Scientist: The target is phosphoribosyl-ATP pyrophosphatase from Pseudomonadota: MSEFDALLKELYELVRERKDSGMNNSYTAALFKKGRSRIAQKVGEEAVETVIAAMKGDKKELIDESADLMFHLFVLLAEADVTLDEVIYELQKRRMKRDNDRD

The starting antibody Fv, numbered sequentially along each chain, is: VH: QVQLVQSGGEVKKPGASVKVSCKASGYTFTDYTISWVRQAPGQGLEWMGWINPGNGKTNYEQKFQGRVTMTTDTSTGTAYMELRSLTSDDTAVYYCARRAVPDGTGVPVSAYGVWGQGTTVTVSS VL: DIQLTQSPDSLAVSLGERATINCKSSQSSSENHHLEILIAWYQQKPGQPPKLLIYWASSRASGVPDRFSGSGSGTDFTLTISSLQAEDVAVYYCQQYTLYPVTFGGGTKVDIK

This is the structural model for those sequences.
């Protein structure tokens, strides 16, 4: 398992644990307490900030906003009880279908 | 039974090198990094770095950069840590460790759940 | 580098009483990053490797008794032993893995009073 894959998977599992624990001490747990509409708002905000960073040509900002977007997407997935594996499986399914259609 | 078994203790003179082995069993060796942590007598724990057996990449703590080499032999499931230019400050117990994998996910966490038994390295003139 | 400061350096607690160990990090997540500091706690007895008790600040590792609990966030973290047993005499270390290099606290020795 690459360090990258392990990081992403651990991040999602931590996010899920914070949903389940009910603790108010972390930013993540506070998001779950506020609910789906606030989480969805954060995903939209970070998506817009990512686009703005890209249009500015600011590589550091684009990296930072992309990381924030990915984090908040994971929070939304966990809030909706969608696993990271289910999303990855969907991408794999599209790849396998494309490979089968080549011939 | 995930297990890490280390080589035996060693006595070295200043300026020598030491190579400690860590044999892994009970899991797919190439799926997880092996980290090295040392502990001087009566002191706390000091992280040295890790190696990924799957791709050979390493990450060394700055203090050891240039003096440490971590390698693996995937055919035997063994990790190695070599520390060169030894001084008496390198007298310590050296541990290999792997990240914990909590039940139900298969995903490693940022904490060491499996440790070798430790290898005592004594550097004396 | 993130420095972890444990307090107290040692404590003595009567059997069945509560032991509380603190770990304070020199850094928290930045305002633009919501990545929390991931504290783990270890128990170490003489001649043995460390044993993982807690990861992610509050999650108990497999086989760790319920009397061990972790709490805290930001820069301040706590390991609590709710009812000290004789076998809990050990040195306890906190550790963070959020930022390289991985760092450990200086340790807290727990003894029976």
């Amino acid at each position: 398992m690459s360090e990258f894959d392990a990081l992403l998977k651990e991040l999602y599992e931590l996010v899920r644990e914070r949903k389940d624990s009910g603790m108010n001490n972390s930013y993540t747990a506070a998001l779950f307490k506020k609910g789906r509409s606030r989480i969805a708002q954060k995903v939209g905000e970070e998506a817009v900030e990512t686009v703005i960073a890209a249009m500015k040509g600011d590589k550091k900002e684009l990296i930072d906003e992309s990381a924030d977007l990915m984090f908040h997407l994971f929070v939304l997935l966990a809030e909706a009880d969608v696993t990271l594996d289910e999303v990855i499986y969907e991408l794999q399914k599209r790849r396998m279908k494309r490979d089968n259609d080549r011939d | 039974q995930v297990q890490l078994v280390q080589s035996g203790g060693e006595v070295k003179k200043p300026g020598a090198s030491v190579k400690v082995s860590c044999k892994a069993s009970g899991y797919t060796f190439t799926d997880y990094t092996i980290s090295w942590v040392r502990q001087a007598p009566g002191q706390g724990l000091e992280w040295m770095g890790w190696i990924n057996p799957g791709n050979g990449k390493t990450n060394y703590e700055q203090k050891f950069q240039g003096r440490v080499t971590m390698t693996t032999d995937t055919s035997t499931g063994t990790a190695y840590m070599e520390l060169r230019s030894l001084t008496s400050d390198d007298t310590a117990v050296y541990y290999c460790a792997r990240r914990a994998v909590p039940d139900g996910t298969g995903v490693p966490v940022s904490a060491y759940g499996v440790w070798g038994q430790g290898t005592t390295v004594t550097v004396s003139s | 580098d993130i420095q972890l400061t444990q307090s107290p350096d040692s404590l003595a607690v009567s059997l069945g009483e509560r032991a509380t160990i603190n770990c304070k990090s020199s850094q928290s997540s930045s305002e633009n990053h919501h990545l929390e500091i991931l504290i783990a706690w270890y128990q170490q007895k003489p001649g043995q490797p460390p044993k993982l008790l807690i990861y992610w600040a509050s999650s108990r590792a497999s086989g760790v008794p319920d009397r061990f609990s972790g709490s805290g966030s930001g820069t301040d973290f706590t390991l609590t032993i709710s009812s000290l047993q004789a076998e809990d005499v050990a040195v306890y270390y906190c550790q963070q893995y959020t930022l390289y290099p991985v760092t450990f606290g200086g340790g807290t020795k727990v003894d029976i009073k």

Colleague: All structures and binding effects here are predictions from modelled interfaces, not measurements.

Scientist: What do heavy-chain Asn55→His and Val109→His do? Asn55 has no consistent contact, and Val109 grazes target Glu10.

Colleague: Predicted binding is much weaker, so the starting design remains the baseline. No reliable pose emerges, and the sparse original contacts don't explain why.

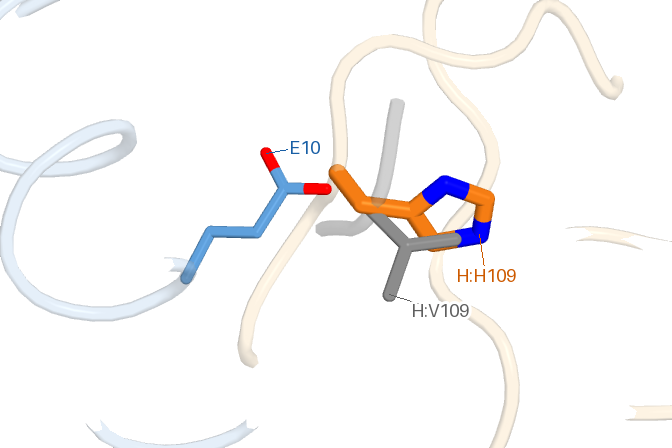
Heavy-chain Val109→His beside target Glu10, with the old side chain gray, the new one orange and target residues blue. Only one of the repeated predictions is pictured each time, with dashes for its possible hydrogen bonds; a bond that most other predictions lack is treated as absent in the text.

Scientist: How about heavy-chain Trp50→His and Val109→Trp? Trp50 rests against target Glu3, while Val109 skims Glu10.

Colleague: The pair is predicted to destabilize the complex greatly and is dropped. With no dependable pose, lost packing at 50 and crowding at 109 are only possibilities.

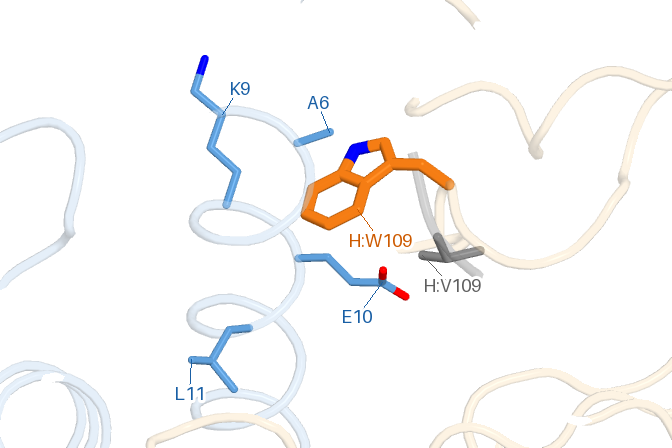
Heavy-chain Val109→Trp overlaid on the baseline pose, near target Ala6, Lys9, Glu10 and Leu11.

Scientist: And heavy-chain Thr105→Gln with light-chain Leu38→Gly? They contact target Glu13 and Leu14, respectively.

Colleague: That is computed to be very unfavorable, so the baseline stays. The candidate has no clear placement. Glycine may sacrifice hydrophobic contact, but glutamine could also contribute.

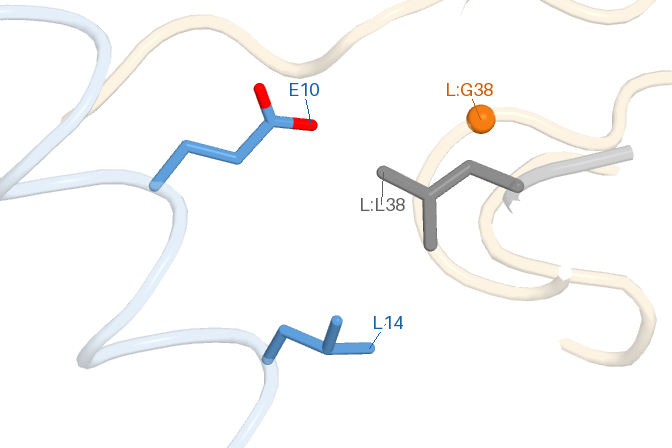
Light-chain Leu38→Gly overlaid on the baseline pose, near target Glu10 and Leu14.

Scientist: What about heavy-chain Arg99→Lys with light-chain His34→Gly? The arginine forms a salt bridge with target Glu10, and the histidine lies against target Tyr27 and Phe71.

Colleague: The modelled interaction gets stronger, making this the baseline. Lys99 bridges to target Glu3 instead, while Gly34 only brushes target Tyr27, Thr28 and Phe71. Heavy-chain Asn52 gains a hydrogen bond to the target's Met1 backbone. Light-chain Leu35 reaches target Leu11, though light-chain Leu38 leaves target Leu14. Glycine may let its loop settle differently, but neither replacement can be credited alone.

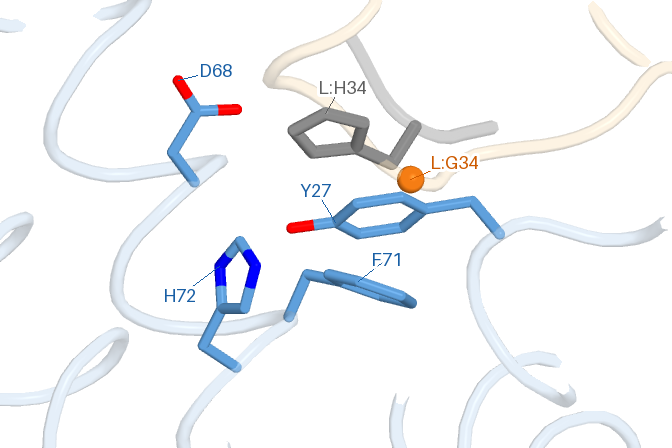
Light-chain His34→Gly near target Tyr27, Asp68, Phe71 and His72.

Scientist: Suppose we combine heavy-chain Trp50→Lys and Lys99→Arg? Both current residues engage target Glu3, through packing and a salt bridge, respectively.

Colleague: This candidate is predicted to bind far more weakly and is set aside. Its pose is uncertain, perhaps because both partners of Glu3 are disturbed. Extra positive charge seems insufficient near this acidic residue.

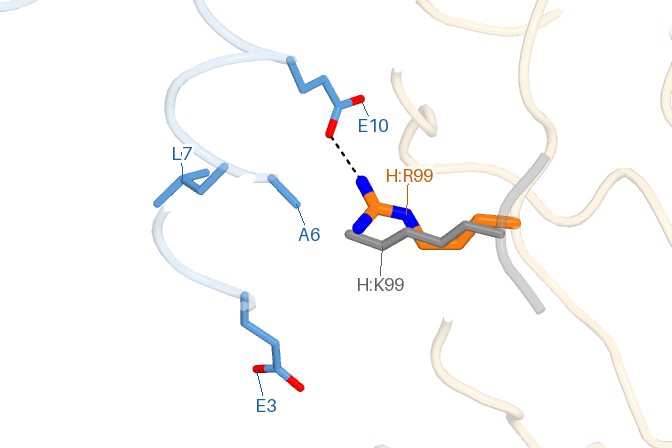
Heavy-chain Lys99→Arg near target Glu3, Ala6, Leu7 and Glu10.

Scientist: What happens with light-chain Leu35→Phe and Ser59→Lys? Leu35 contacts target Leu11, and Ser59 just reaches target Glu17.

Colleague: Together they are predicted to stabilize the complex, and both enter the baseline. Phe35 nestles against target Leu11, Val15, Phe71 and Phe74, and Lys59 lies along Glu17. Heavy-chain Thr33 gains packing against target Glu3, although light-chain Tyr100 loses its hydrogen bond there and heavy-chain Val107 leaves target Glu13. The ring probably covers the hydrophobic helical surface better, while lysine complements an acidic neighbor.

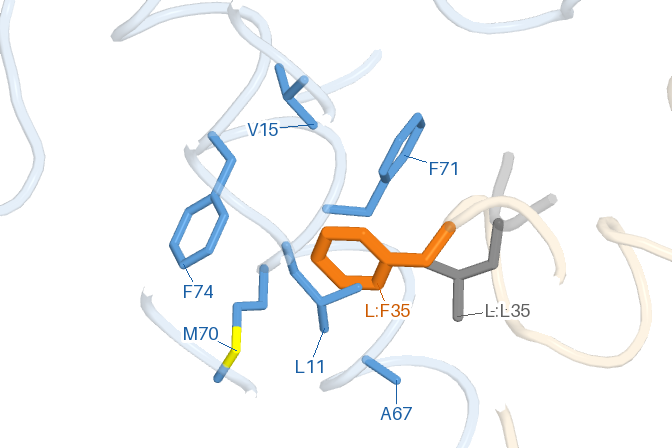
Light-chain Leu35→Phe among target Leu11, Val15, Met70, Phe71 and Phe74.

Scientist: And heavy-chain Thr33→Ile with light-chain Leu38→Ala? Thr33 touches and hydrogen-bonds to target Glu3, and Leu38 now meets target Leu11.

Colleague: Predicted binding is weaker, so neither is kept. Ile33 lacks the hydroxyl and scarcely reaches Glu3, while Ala38 makes no lasting contact. These losses apparently outweigh new hydrogen bonds from light-chain Glu36 to target Ser26 and Thr28, and from light-chain Tyr100 to Glu3.

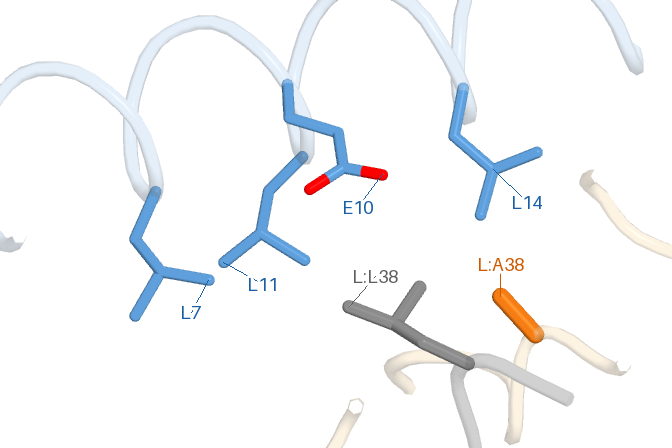
Light-chain Leu38→Ala near target Leu7, Glu10, Leu11 and Leu14.

Scientist: How do light-chain Gly34→Leu and Lys59→His fare? Gly34 brushes target Tyr27, Thr28 and Phe71, and Lys59 contacts target Glu17.

Colleague: The modelled interaction gets much weaker, and the baseline holds. Leu34 meets target Ala67 and Phe71, and His59 still contacts Glu17. However, light-chain Phe35 loses target Phe71 and Phe74, suggesting that bulk at 34 displaces the neighboring ring. Histidine also offers Glu17 less positive charge.

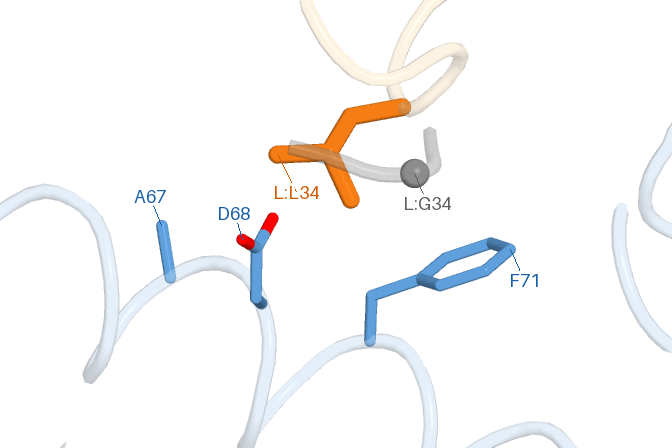
Light-chain Gly34→Leu near target Ala67, Asp68 and Phe71.

Scientist: What of light-chain Phe35→Trp and Lys59→Gly? The ring contacts target Leu11, Val15, Phe71 and Phe74, and the lysine contacts target Glu17.

Colleague: The combination is computed to be strongly unfavorable and is discarded. Trp35 rests against only target Leu7 and Leu11, and Gly59 loses touch with Glu17. Tryptophan may be too large to sit where phenylalanine does, while glycine removes a complementary charge.

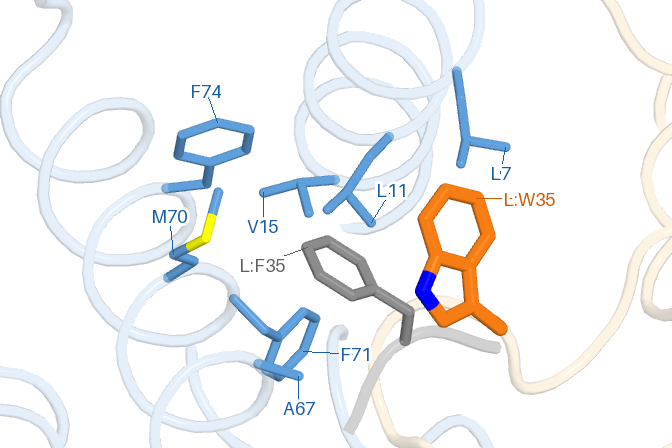
Light-chain Phe35→Trp among target Leu7, Leu11, Val15, Phe71 and Phe74.

Scientist: And heavy-chain Val107→Asp with light-chain Phe35→Ile? Val107 lies against target Lys9 and Glu10, and Phe35 covers that same hydrophobic patch.

Colleague: Predicted binding is far weaker, leaving the baseline unchanged. There is no trustworthy pose, but aspartate could repel Glu10, and isoleucine may lack the ring's reach.

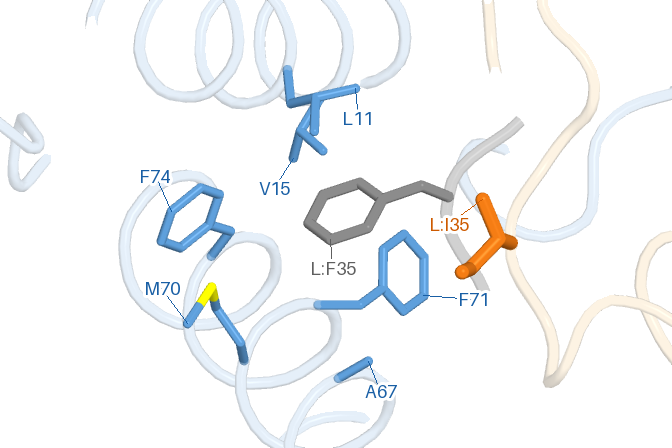
Light-chain Phe35→Ile overlaid on the baseline pose, near target Leu11, Val15, Phe71 and Phe74.

Scientist: What about heavy-chain Val107→Ala with light-chain Ala57→Leu? Val107 contacts target Lys9 and Glu10, while Ala57 grazes target Arg18.

Colleague: The candidate is predicted to bind more weakly and isn't kept. Ala107 retains only Lys9. Leu57 reaches target Met23, but light-chain Ser73 loses its hydrogen bond to the target's Asn25 backbone. The added contact apparently fails to offset the losses.

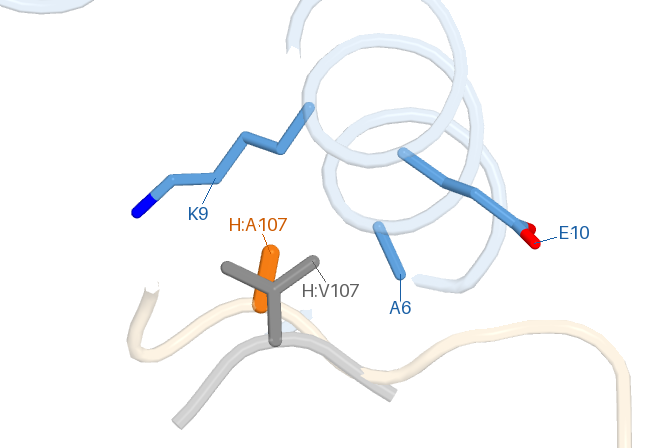
Heavy-chain Val107→Ala near target Ala6, Lys9 and Glu10.

Scientist: Suppose heavy-chain Val109→Lys accompanies light-chain His33→Tyr? Both make only glancing contact, Val109 with target Glu10 and His33 with target Asp68 and Phe71.

Colleague: They are predicted to destabilize the complex severely, so the baseline stands. No convincing pose is available to explain it, though either larger side chain might crowd its loop.

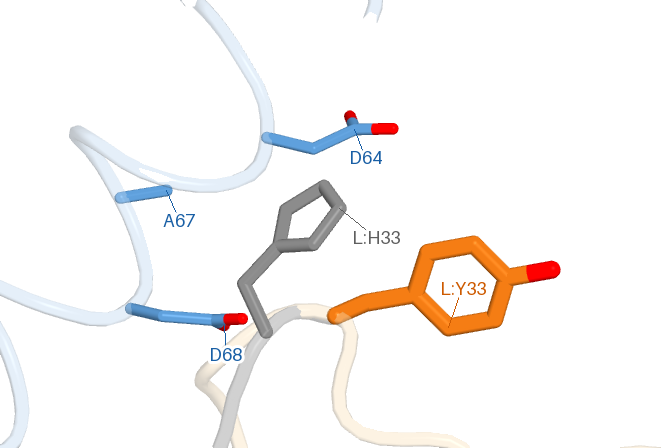
Light-chain His33→Tyr near target Asp64, Ala67 and Asp68.

Scientist: How about heavy-chain Thr33→Ala and Ser110→Asp? Thr33 hydrogen-bonds to target Glu3, and Ser110 to target Glu10 through both backbone and side chain.

Colleague: The modelled interaction gets far weaker, and neither carries forward. The placement is unresolved. Alanine lacks the hydrogen-bonding hydroxyl, and aspartate probably puts negative charge against Glu10.

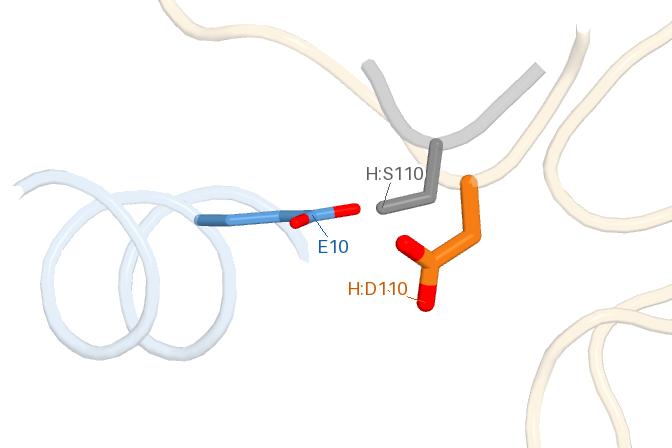
Heavy-chain Ser110→Asp beside target Glu10.

Scientist: And heavy-chain Val107→Thr with light-chain Pro101→Ser? Val107 touches target Lys9 and Glu10, while Pro101 has no persistent contact.

Colleague: This candidate is predicted to bind more tightly and becomes the baseline. Thr107 keeps both contacts, Ser101 still has no regular partner, and light-chain Leu99 gains target Phe4. Threonine's valine-like shape and added polarity may suit its charged neighbors, and serine may relax the loop carrying Leu99. Their contributions can't be separated.

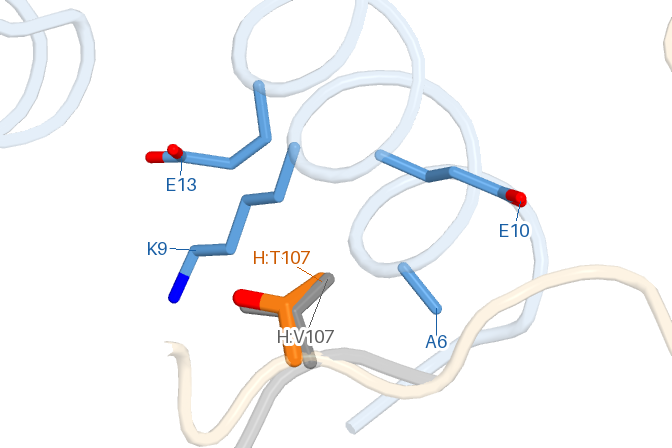
Heavy-chain Val107→Thr near target Ala6, Lys9, Glu10 and Glu13.

Scientist: What do light-chain Phe35→Ile and Trp56→Phe do? Phe35 now contacts target Leu11, Met70, Phe71 and Phe74. Trp56 spans target Glu10, Glu13, Leu14 and Glu17, hydrogen-bonding to Glu10 and, through its backbone, to target Arg18.

Colleague: They are computed to be highly unfavorable, so the baseline remains. Ile35 merely grazes Phe71. Phe56 keeps the packing and backbone bond but lacks the ring NH that bonds to Glu10. Heavy-chain Thr107 also loses Glu10, and light-chain Leu38 loses Leu11. Reduced hydrophobic coverage and the missing hydrogen bond could both matter.

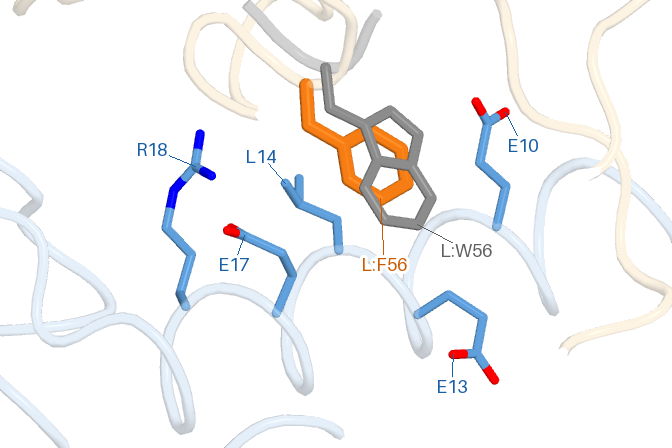
Light-chain Trp56→Phe near target Glu10, Glu13, Leu14, Glu17 and Arg18.

Scientist: Which design is best overall?

Colleague: It combines heavy-chain Arg99→Lys and Val107→Thr with light-chain His34→Gly, Leu35→Phe, Ser59→Lys and Pro101→Ser. Predicted binding is much stronger than at the start, with a confidently modelled interface. Its sequence is: VH: QVQLVQSGGEVKKPGASVKVSCKASGYTFTDYTISWVRQAPGQGLEWMGWINPGNGKTNYEQKFQGRVTMTTDTSTGTAYMELRSLTSDDTAVYYCARKAVPDGTGTPVSAYGVWGQGTTVTVSS VL: DIQLTQSPDSLAVSLGERATINCKSSQSSSENHGFEILIAWYQQKPGQPPKLLIYWASKRASGVPDRFSGSGSGTDFTLTISSLQAEDVAVYYCQQYTLYSVTFGGGTKVDIK

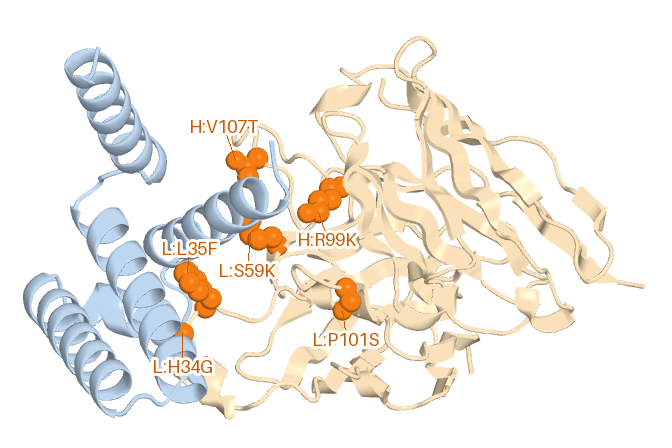
The whole final complex, with the target pale blue, the binder pale orange and changed side chains as orange spheres.

Scientist: So what does this target want from a binder?

Colleague: The predictions favor fitted hydrophobic packing alongside partners for the target's charges, although paired replacements leave individual effects uncertain.

On the light chain, they favor Phe35 against target Leu11, Met70, Phe71 and Phe74, with little Gly34 beside it and Leu38 adding packing. Light-chain Trp56 covers the helix around target Leu14 and bonds to target Glu10, while light-chain Glu36 and Lys59 form salt bridges with target Arg18 and Glu17, respectively.

On the heavy chain, they favor Thr33, aromatic Trp50 and positive Lys99 around target Glu3, with branched, polar Thr107 and hydrogen-bonding Ser110 at target Glu10.

They argue against acidic residues facing Glu10, larger side chains at heavy-chain 109 or light-chain 34, trimming light-chain Leu38, and exchanging light-chain Phe35 for isoleucine or tryptophan.